# Side-chain preferences of a minibinder for a HicA family toxin

The binder covers a face of a bacterial HicA family addiction module toxin that is formed mainly by β-strands. A cluster of arginines lies beside an uncharged patch of tyrosine, glutamine and aliphatic residues, with a helix at the margin. The 83-residue minibinder meets this surface chiefly through its third and fourth strands. All structures and binding outcomes here come from a structure prediction model, not from measurement.

Target sequence: MSRLPRGLPAKKVVRALARAGFYVRRRRGGSHMILRRDQPYAQVVVPDHRSLDTGTLDNILEGAGLTIDQFLDLL

Starting binder sequence: EIFKLDENVRVESTPSSISLPFKDSKEGEKIFERLEKSRKDAEKFIELVQKKYGLKPVDLKKVKELILDFDPKRGVLFIYFIQ

A model of the two together, with the target as the first chain:
């Protein structure tokens, strides 16, 4: 809920996901990064924006299988 | 339509994505390549998938961009709804 950081840049989200085992698989749509983790298998899209809204971040965390507390520990 | 959709596969969905496995990865790859070229075909495909597998419909009018990806090793088609 209110504990999701507002306005995080994509770079910080990608770094946190990397610490959870995700890597950038490729870029699609000019401004979107596809991130994949092989084990356990998951794939999410992170918009390559300087500021991500909390709704977008929430969708990313759901797809990555991360709770907000897990994500905050990886920032 | 010419889209072959498998029976008894586990389709995963969220409000922003669909993950659709294909038993025949080559068939999945052909579908991916066709959808990548046409948003209209992709929208028709999404509607068929949502209906066949009982998925919650996404309001495609609110989707600014569709991002598709295919994993040929696992035979999984990914569809992402960018709003």
């Amino acid at each position: 809920m209110s504990r999701l950081p507002r306005g995080l840049p994509a770079k910080k989200v990608v770094r946190a996901l990397a610490r959870a085992g995700f890597y950038v698989r490729r870029r699609r749509g000019g401004s979107h990064m596809i991130l994949r983790r092989d084990q356990p298998y998951a794939q999410v899209v992170v918009p390559d924006h300087r500021s991500l809204d909390t709704g977008t971040l929430d969708n990313i965390l759901e797809g990555a299988g991360l709770t907000i507390d897990q994500f905050l520990d990886l920032l | 339509e010419i889209f072959k959709l498998d029976e008894n596969v586990r389709v995963e969905s969220t409000p922003s994505s669909i993950s659709l496995p294909f038993k025949d990865s080559k068939e999945g790859e052909k579908i991916f390549e066709r959808l990548e070229k046409s948003r209209k075909d992709a929208e028709k495909f999404i509607e068929l998938v949502q209906k066949k597998y009982g998925l919650k419909p996404v309001d495609l009018k609110k989707v600014k961009e569709l991002i598709l990806d295919f994993d040929p090793k696992r035979g999984v088609l990914f569809i992402y709804f960018i709003q």

Each mutant is made from, and compared with, the current lead, which is initially the starting binder.

## The acidic residues of strand 3 and the loop facing the target helix

The first substitution is D to A at position 71, in binder strand 3. The aspartate lies against target R36, forms a salt bridge with it and hydrogen bonds to target Y41. The change is predicted to be severely damaging, and no reliable bound arrangement emerges. Alanine can make neither polar interaction, which probably accounts for the loss.

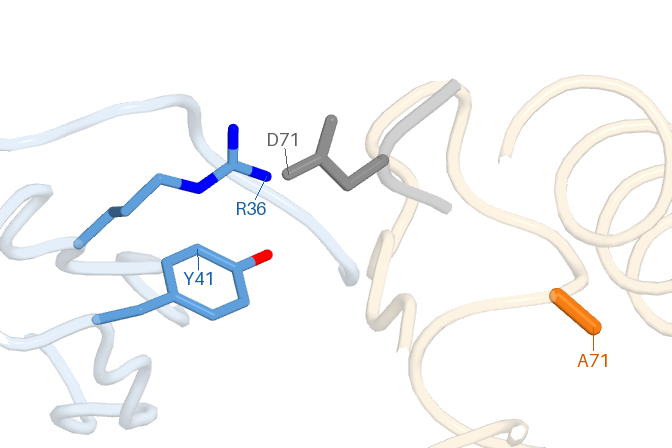
D to A at position 71, overlaid on the current lead's pose near target R36 and Y41, with the old side chain gray, the new one orange and target residues blue. Throughout, dashed lines are the polar contacts of just the one model drawn; a bond that most other predictions lack is treated as absent in the text.

P to G at position 15 alters a loop residue that only grazes target E62. The substitution is predicted to be tolerated, with no gain, and is not kept. Glycine makes no persistent contact, and binder D69 loses its salt bridge to target R28, suggesting that neither the proline nor that bridge is essential.

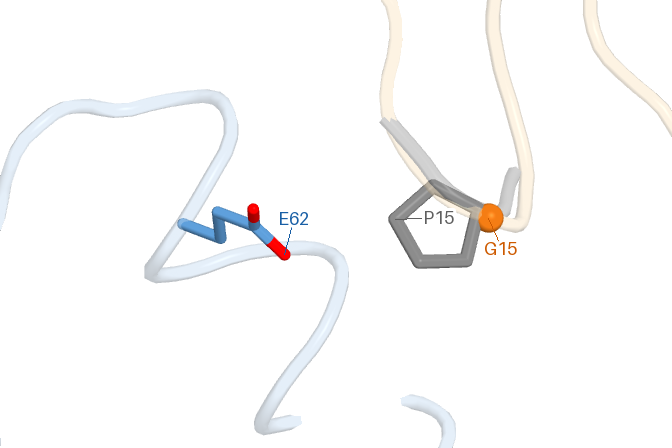
P to G at position 15, beside target E62.

In strand 3, D to E at position 69 lengthens a side chain that pairs with target R25, R28 and R36, rests against R25 and I34, and hydrogen bonds to Q43. This mutant is predicted to diminish binding sharply and cannot be placed on the target with confidence. Since the charge is unchanged, the site appears to require a precisely positioned carboxylate.

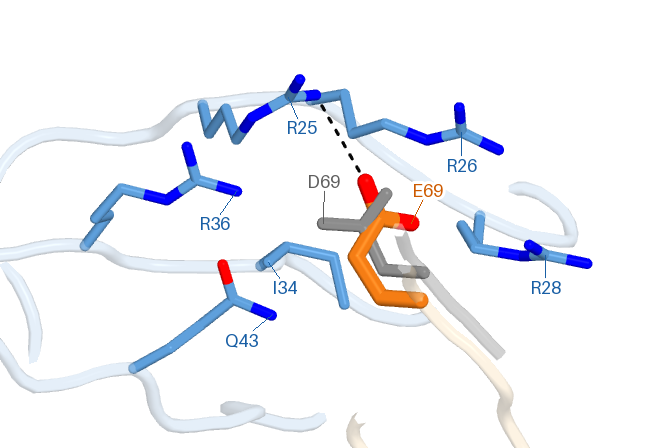
D to E at position 69, among target R25, R26, R28, I34, R36 and Q43.

S to A at position 16 removes the hydroxyl from a loop residue touching target N59. Predicted binding is essentially unchanged, and the serine stays. Alanine also touches N59, so the hydroxyl seems to add little.

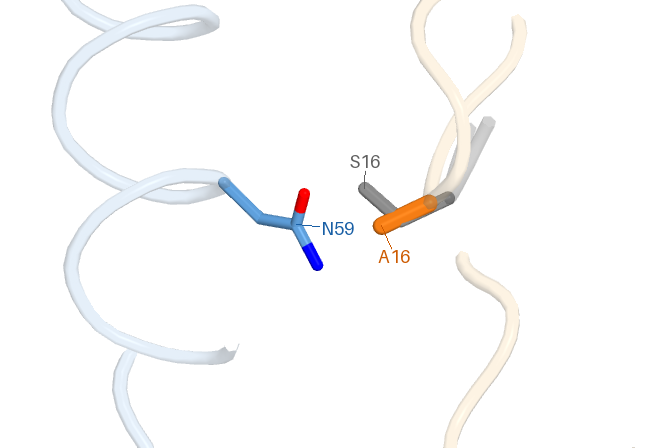
S to A at position 16, beside target N59.

D to L at position 71 replaces the partner of target R36 and Y41 with a nonpolar residue of similar shape. The predicted effect is strongly damaging, leaving no well-defined complex. Together with the alanine mutant, this suggests that hydrocarbon, small or bulky, cannot stand in for the carboxylate.

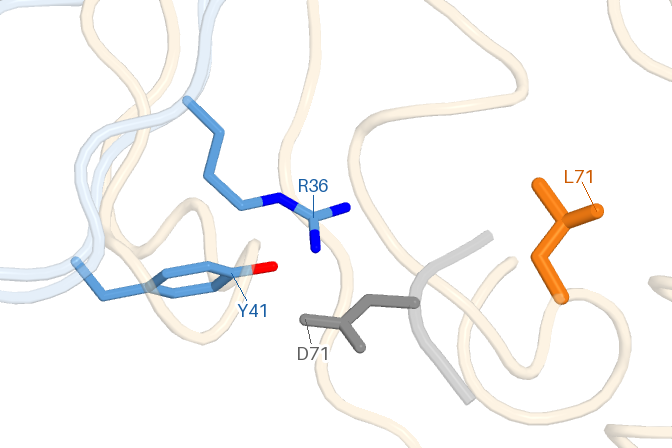
D to L at position 71, overlaid on the current lead's pose near target R36 and Y41.

## The region around target R28 and G29

E to K at position 65 reverses the charge of a strand 3 residue in marginal contact with target G29 and H32. The substitution is predicted to boost binding, and the mutant becomes the current lead. The lysine hydrogen bonds to the backbone of G29. Its long side chain can donate to a backbone carbonyl, as glutamate cannot, which may explain a gain despite the arginines nearby.

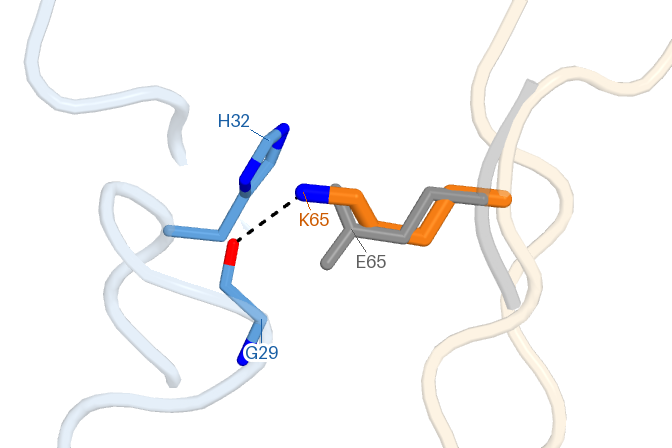
E to K at position 65, near target G29 and H32.

In binder helix 1, E to P at position 36 replaces a salt-bridge partner of target R28. This is predicted to be damaging, and the glutamate is retained. Proline has no lasting target contact. Binder D69 also loses its salt bridge to target R25 and its contact with I34, while binder F70 loses its backbone hydrogen bond to R25. Besides removing a charge, proline may distort the helix and shift strand 3.

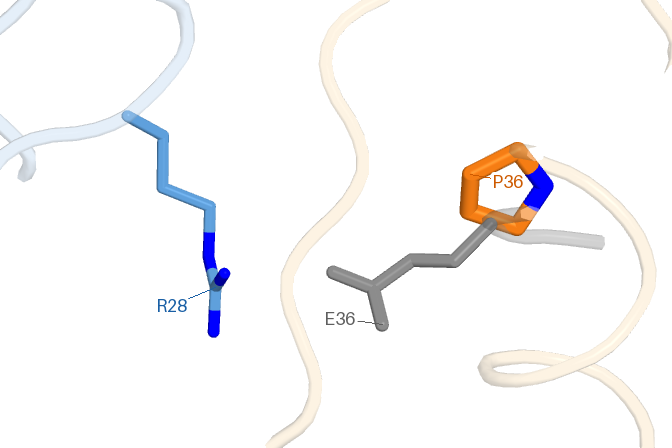
E to P at position 36, beside target R28.

## The center of the sheet and target Y41

F to W at position 78 enlarges a strand 4 ring that rests on target Y41 and Q43. The mutant is predicted to be advantageous and takes over as the current lead, carrying K65 with it. Tryptophan keeps the old contacts, reaches target A42 and hydrogen bonds to Y41. The broader ring and its NH group plausibly suit this partly polar patch.

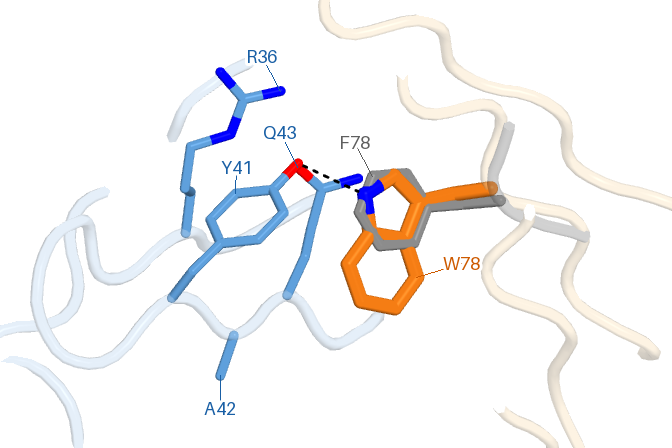
F to W at position 78, with target R36, Y41, A42 and Q43.

D to Q at position 69 puts a neutral amide where aspartate now pairs with target R25, R26 and R36 and also contacts I34 and Q43. Predicted binding falls steeply, with no dependable placement of the binder. Glutamine has the extra length of glutamate and lacks its charge, so both results point to a need for a short acidic residue.

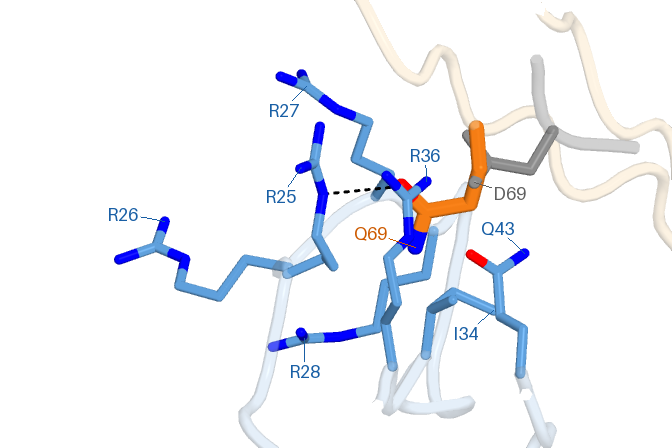
D to Q at position 69, among target R25, R26, R27, R28, I34, R36 and Q43.

W to Q at position 78 exchanges the ring covering target Y41, A42 and Q43 for a flexible polar chain. The substitution is predicted to diminish binding greatly. Glutamine hydrogen bonds to Y41 and Q43 but lies closely against only Q43. Binder D69 loses its salt bridge to target R36, and binder F70 its backbone bond to target R25. Hydrogen bonding apparently cannot replace aromatic surface here.

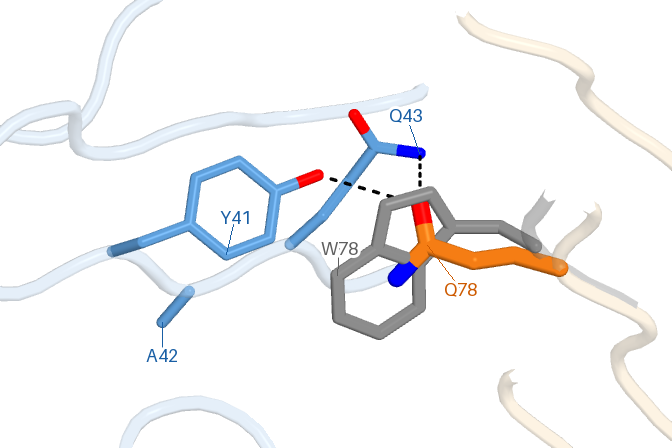
W to Q at position 78, with target Y41, A42 and Q43.

R to Y at position 74 changes the loop between binder strands 3 and 4. The arginine bonds to both the backbone and the carboxylate of target D38 and leans on Y41, but sits near the like charge of target R36. The change is predicted to be tolerated without benefit and is not carried forward. Tyrosine hydrogen bonds to D38 and lies against D38 and Y41. Elsewhere, new contacts form with target R28 and G29, while binder E36 and D69 lose salt bridges to target R28 and R36, respectively. These gains and losses may roughly cancel.

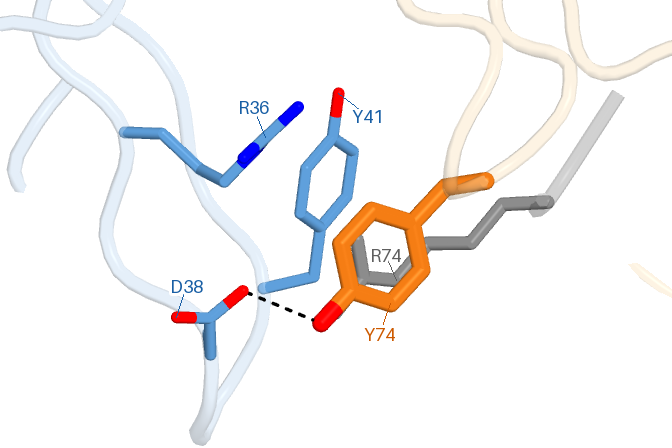
R to Y at position 74, with target R36, D38 and Y41.

## The patch around target V45, H32 and Q43

Y to R at position 80 alters a strand 4 residue that lies across target Q43, V44 and V45 and hydrogen bonds to the side chain and backbone of Q43. The mutant is predicted to be highly damaging and yields no credible complex. A flexible, charged chain is probably a poor replacement for a ring on this uncharged stretch.

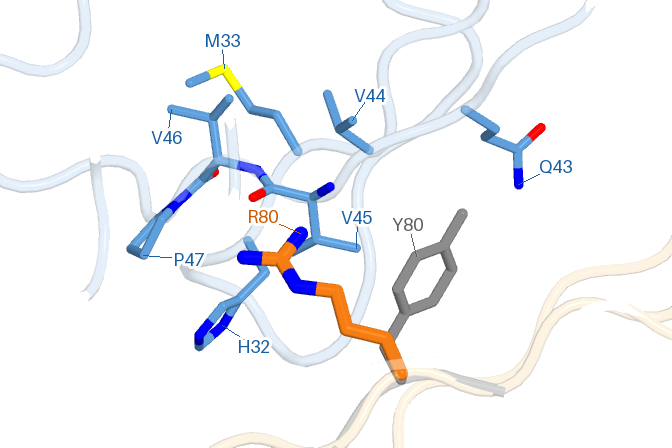
Y to R at position 80, overlaid on the current lead's pose near target residues including H32, Q43, V44 and V45.

Y to H at position 80 puts a smaller ring at the same site over target Q43, V44 and V45. Histidine is predicted to boost binding and joins K65 and W78 in the current lead. It keeps the packing and the hydrogen bond to the Q43 side chain, though not the backbone bond. Binder P15, I67 and I82 gain contacts with target E62, I34 and V45, respectively, suggesting that a compact ring lets the surfaces settle closer.

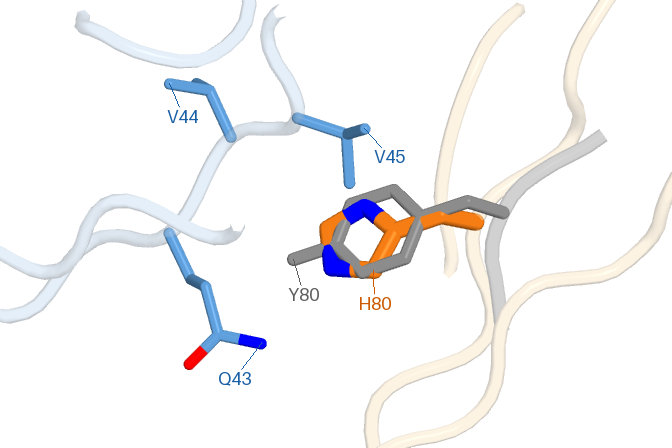
Y to H at position 80, with target Q43, V44 and V45.

In strand 3, I to R at position 67 replaces a residue nestled against target R28, H32 and I34. A large loss of binding is predicted, and the binder's placement becomes uncertain. The likely causes are lost nonpolar packing and a positive charge next to target R28.

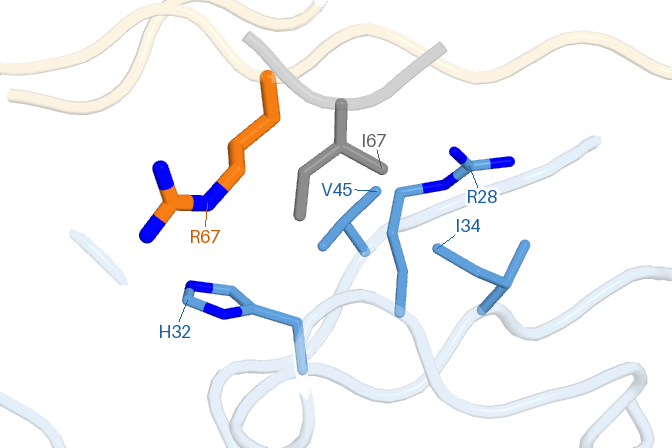
I to R at position 67, with target R28, H32, I34 and V45.

I to N at position 82 introduces an amide where strand 4 meets target H32 and V45. This is predicted to be strongly damaging. Asparagine hydrogen bonds to H32 but gives up the isoleucine's packing, and binder P15 and S16 lose their contacts with the target helix. Although binder I67 and W78 pick up contacts, these seem not to compensate for the missing nonpolar side chain.

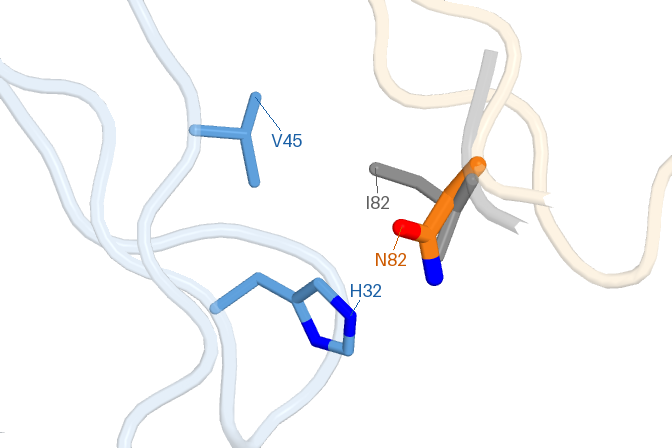
I to N at position 82, with target H32 and V45.

W to S at position 78 swaps the indole on target Y41, A42 and Q43 for a small polar group. The substitution is predicted to diminish binding severely, so tryptophan stays. Serine scarcely reaches Q43. Among other rearrangements, binder D71 loses its hydrogen bond to target Y41, and binder R74 trades its bonds to target D38 for a bond to Y41. The result fits the glutamine mutant: the ring seems both to cover the patch and to steady neighboring polar contacts.

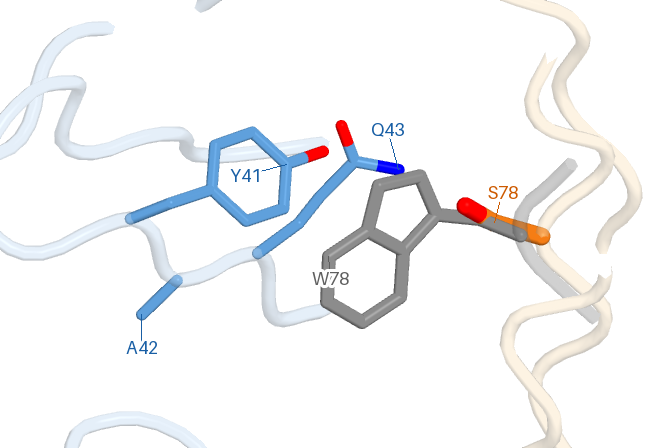
W to S at position 78, with target Y41, A42 and Q43.

## The interface as a whole

The best design combines E to K at position 65, F to W at position 78 and Y to H at position 80. It is predicted to bind far better than the starting binder, and its interface is modelled with confidence.

Final binder sequence: EIFKLDENVRVESTPSSISLPFKDSKEGEKIFERLEKSRKDAEKFIELVQKKYGLKPVDLKKVKKLILDFDPKRGVLWIHFIQ

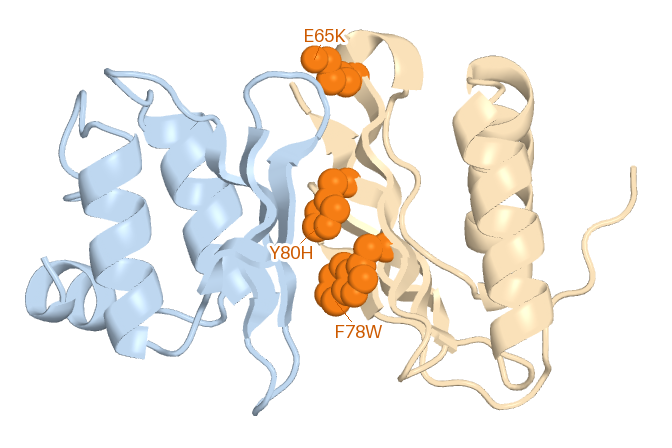
The final complex, with the target pale blue, the binder pale orange and side chains that differ from the start as orange spheres.

The predictions favor a binder whose third and fourth strands carry the interface. Aspartates at positions 69 and 71 engage the target's arginines, and isoleucines at 67 and 82 cover the surface around target H32, I34 and V45. Rings are favored at 78 and 80, with tryptophan over target Y41 and histidine beside target Q43 the best of those tried. Lysine at 65 adds a bond to the target backbone, while binder positions 15, 16 and 74 accept the replacements tested.

The predictions disfavor lengthening the side chain at 69, nonpolar residues at 71, arginine at 67 or 80, and proline at helical position 36. They also disfavor trading the packing at 78 or 82 for a polar, nonaromatic side chain, even one that makes a new hydrogen bond.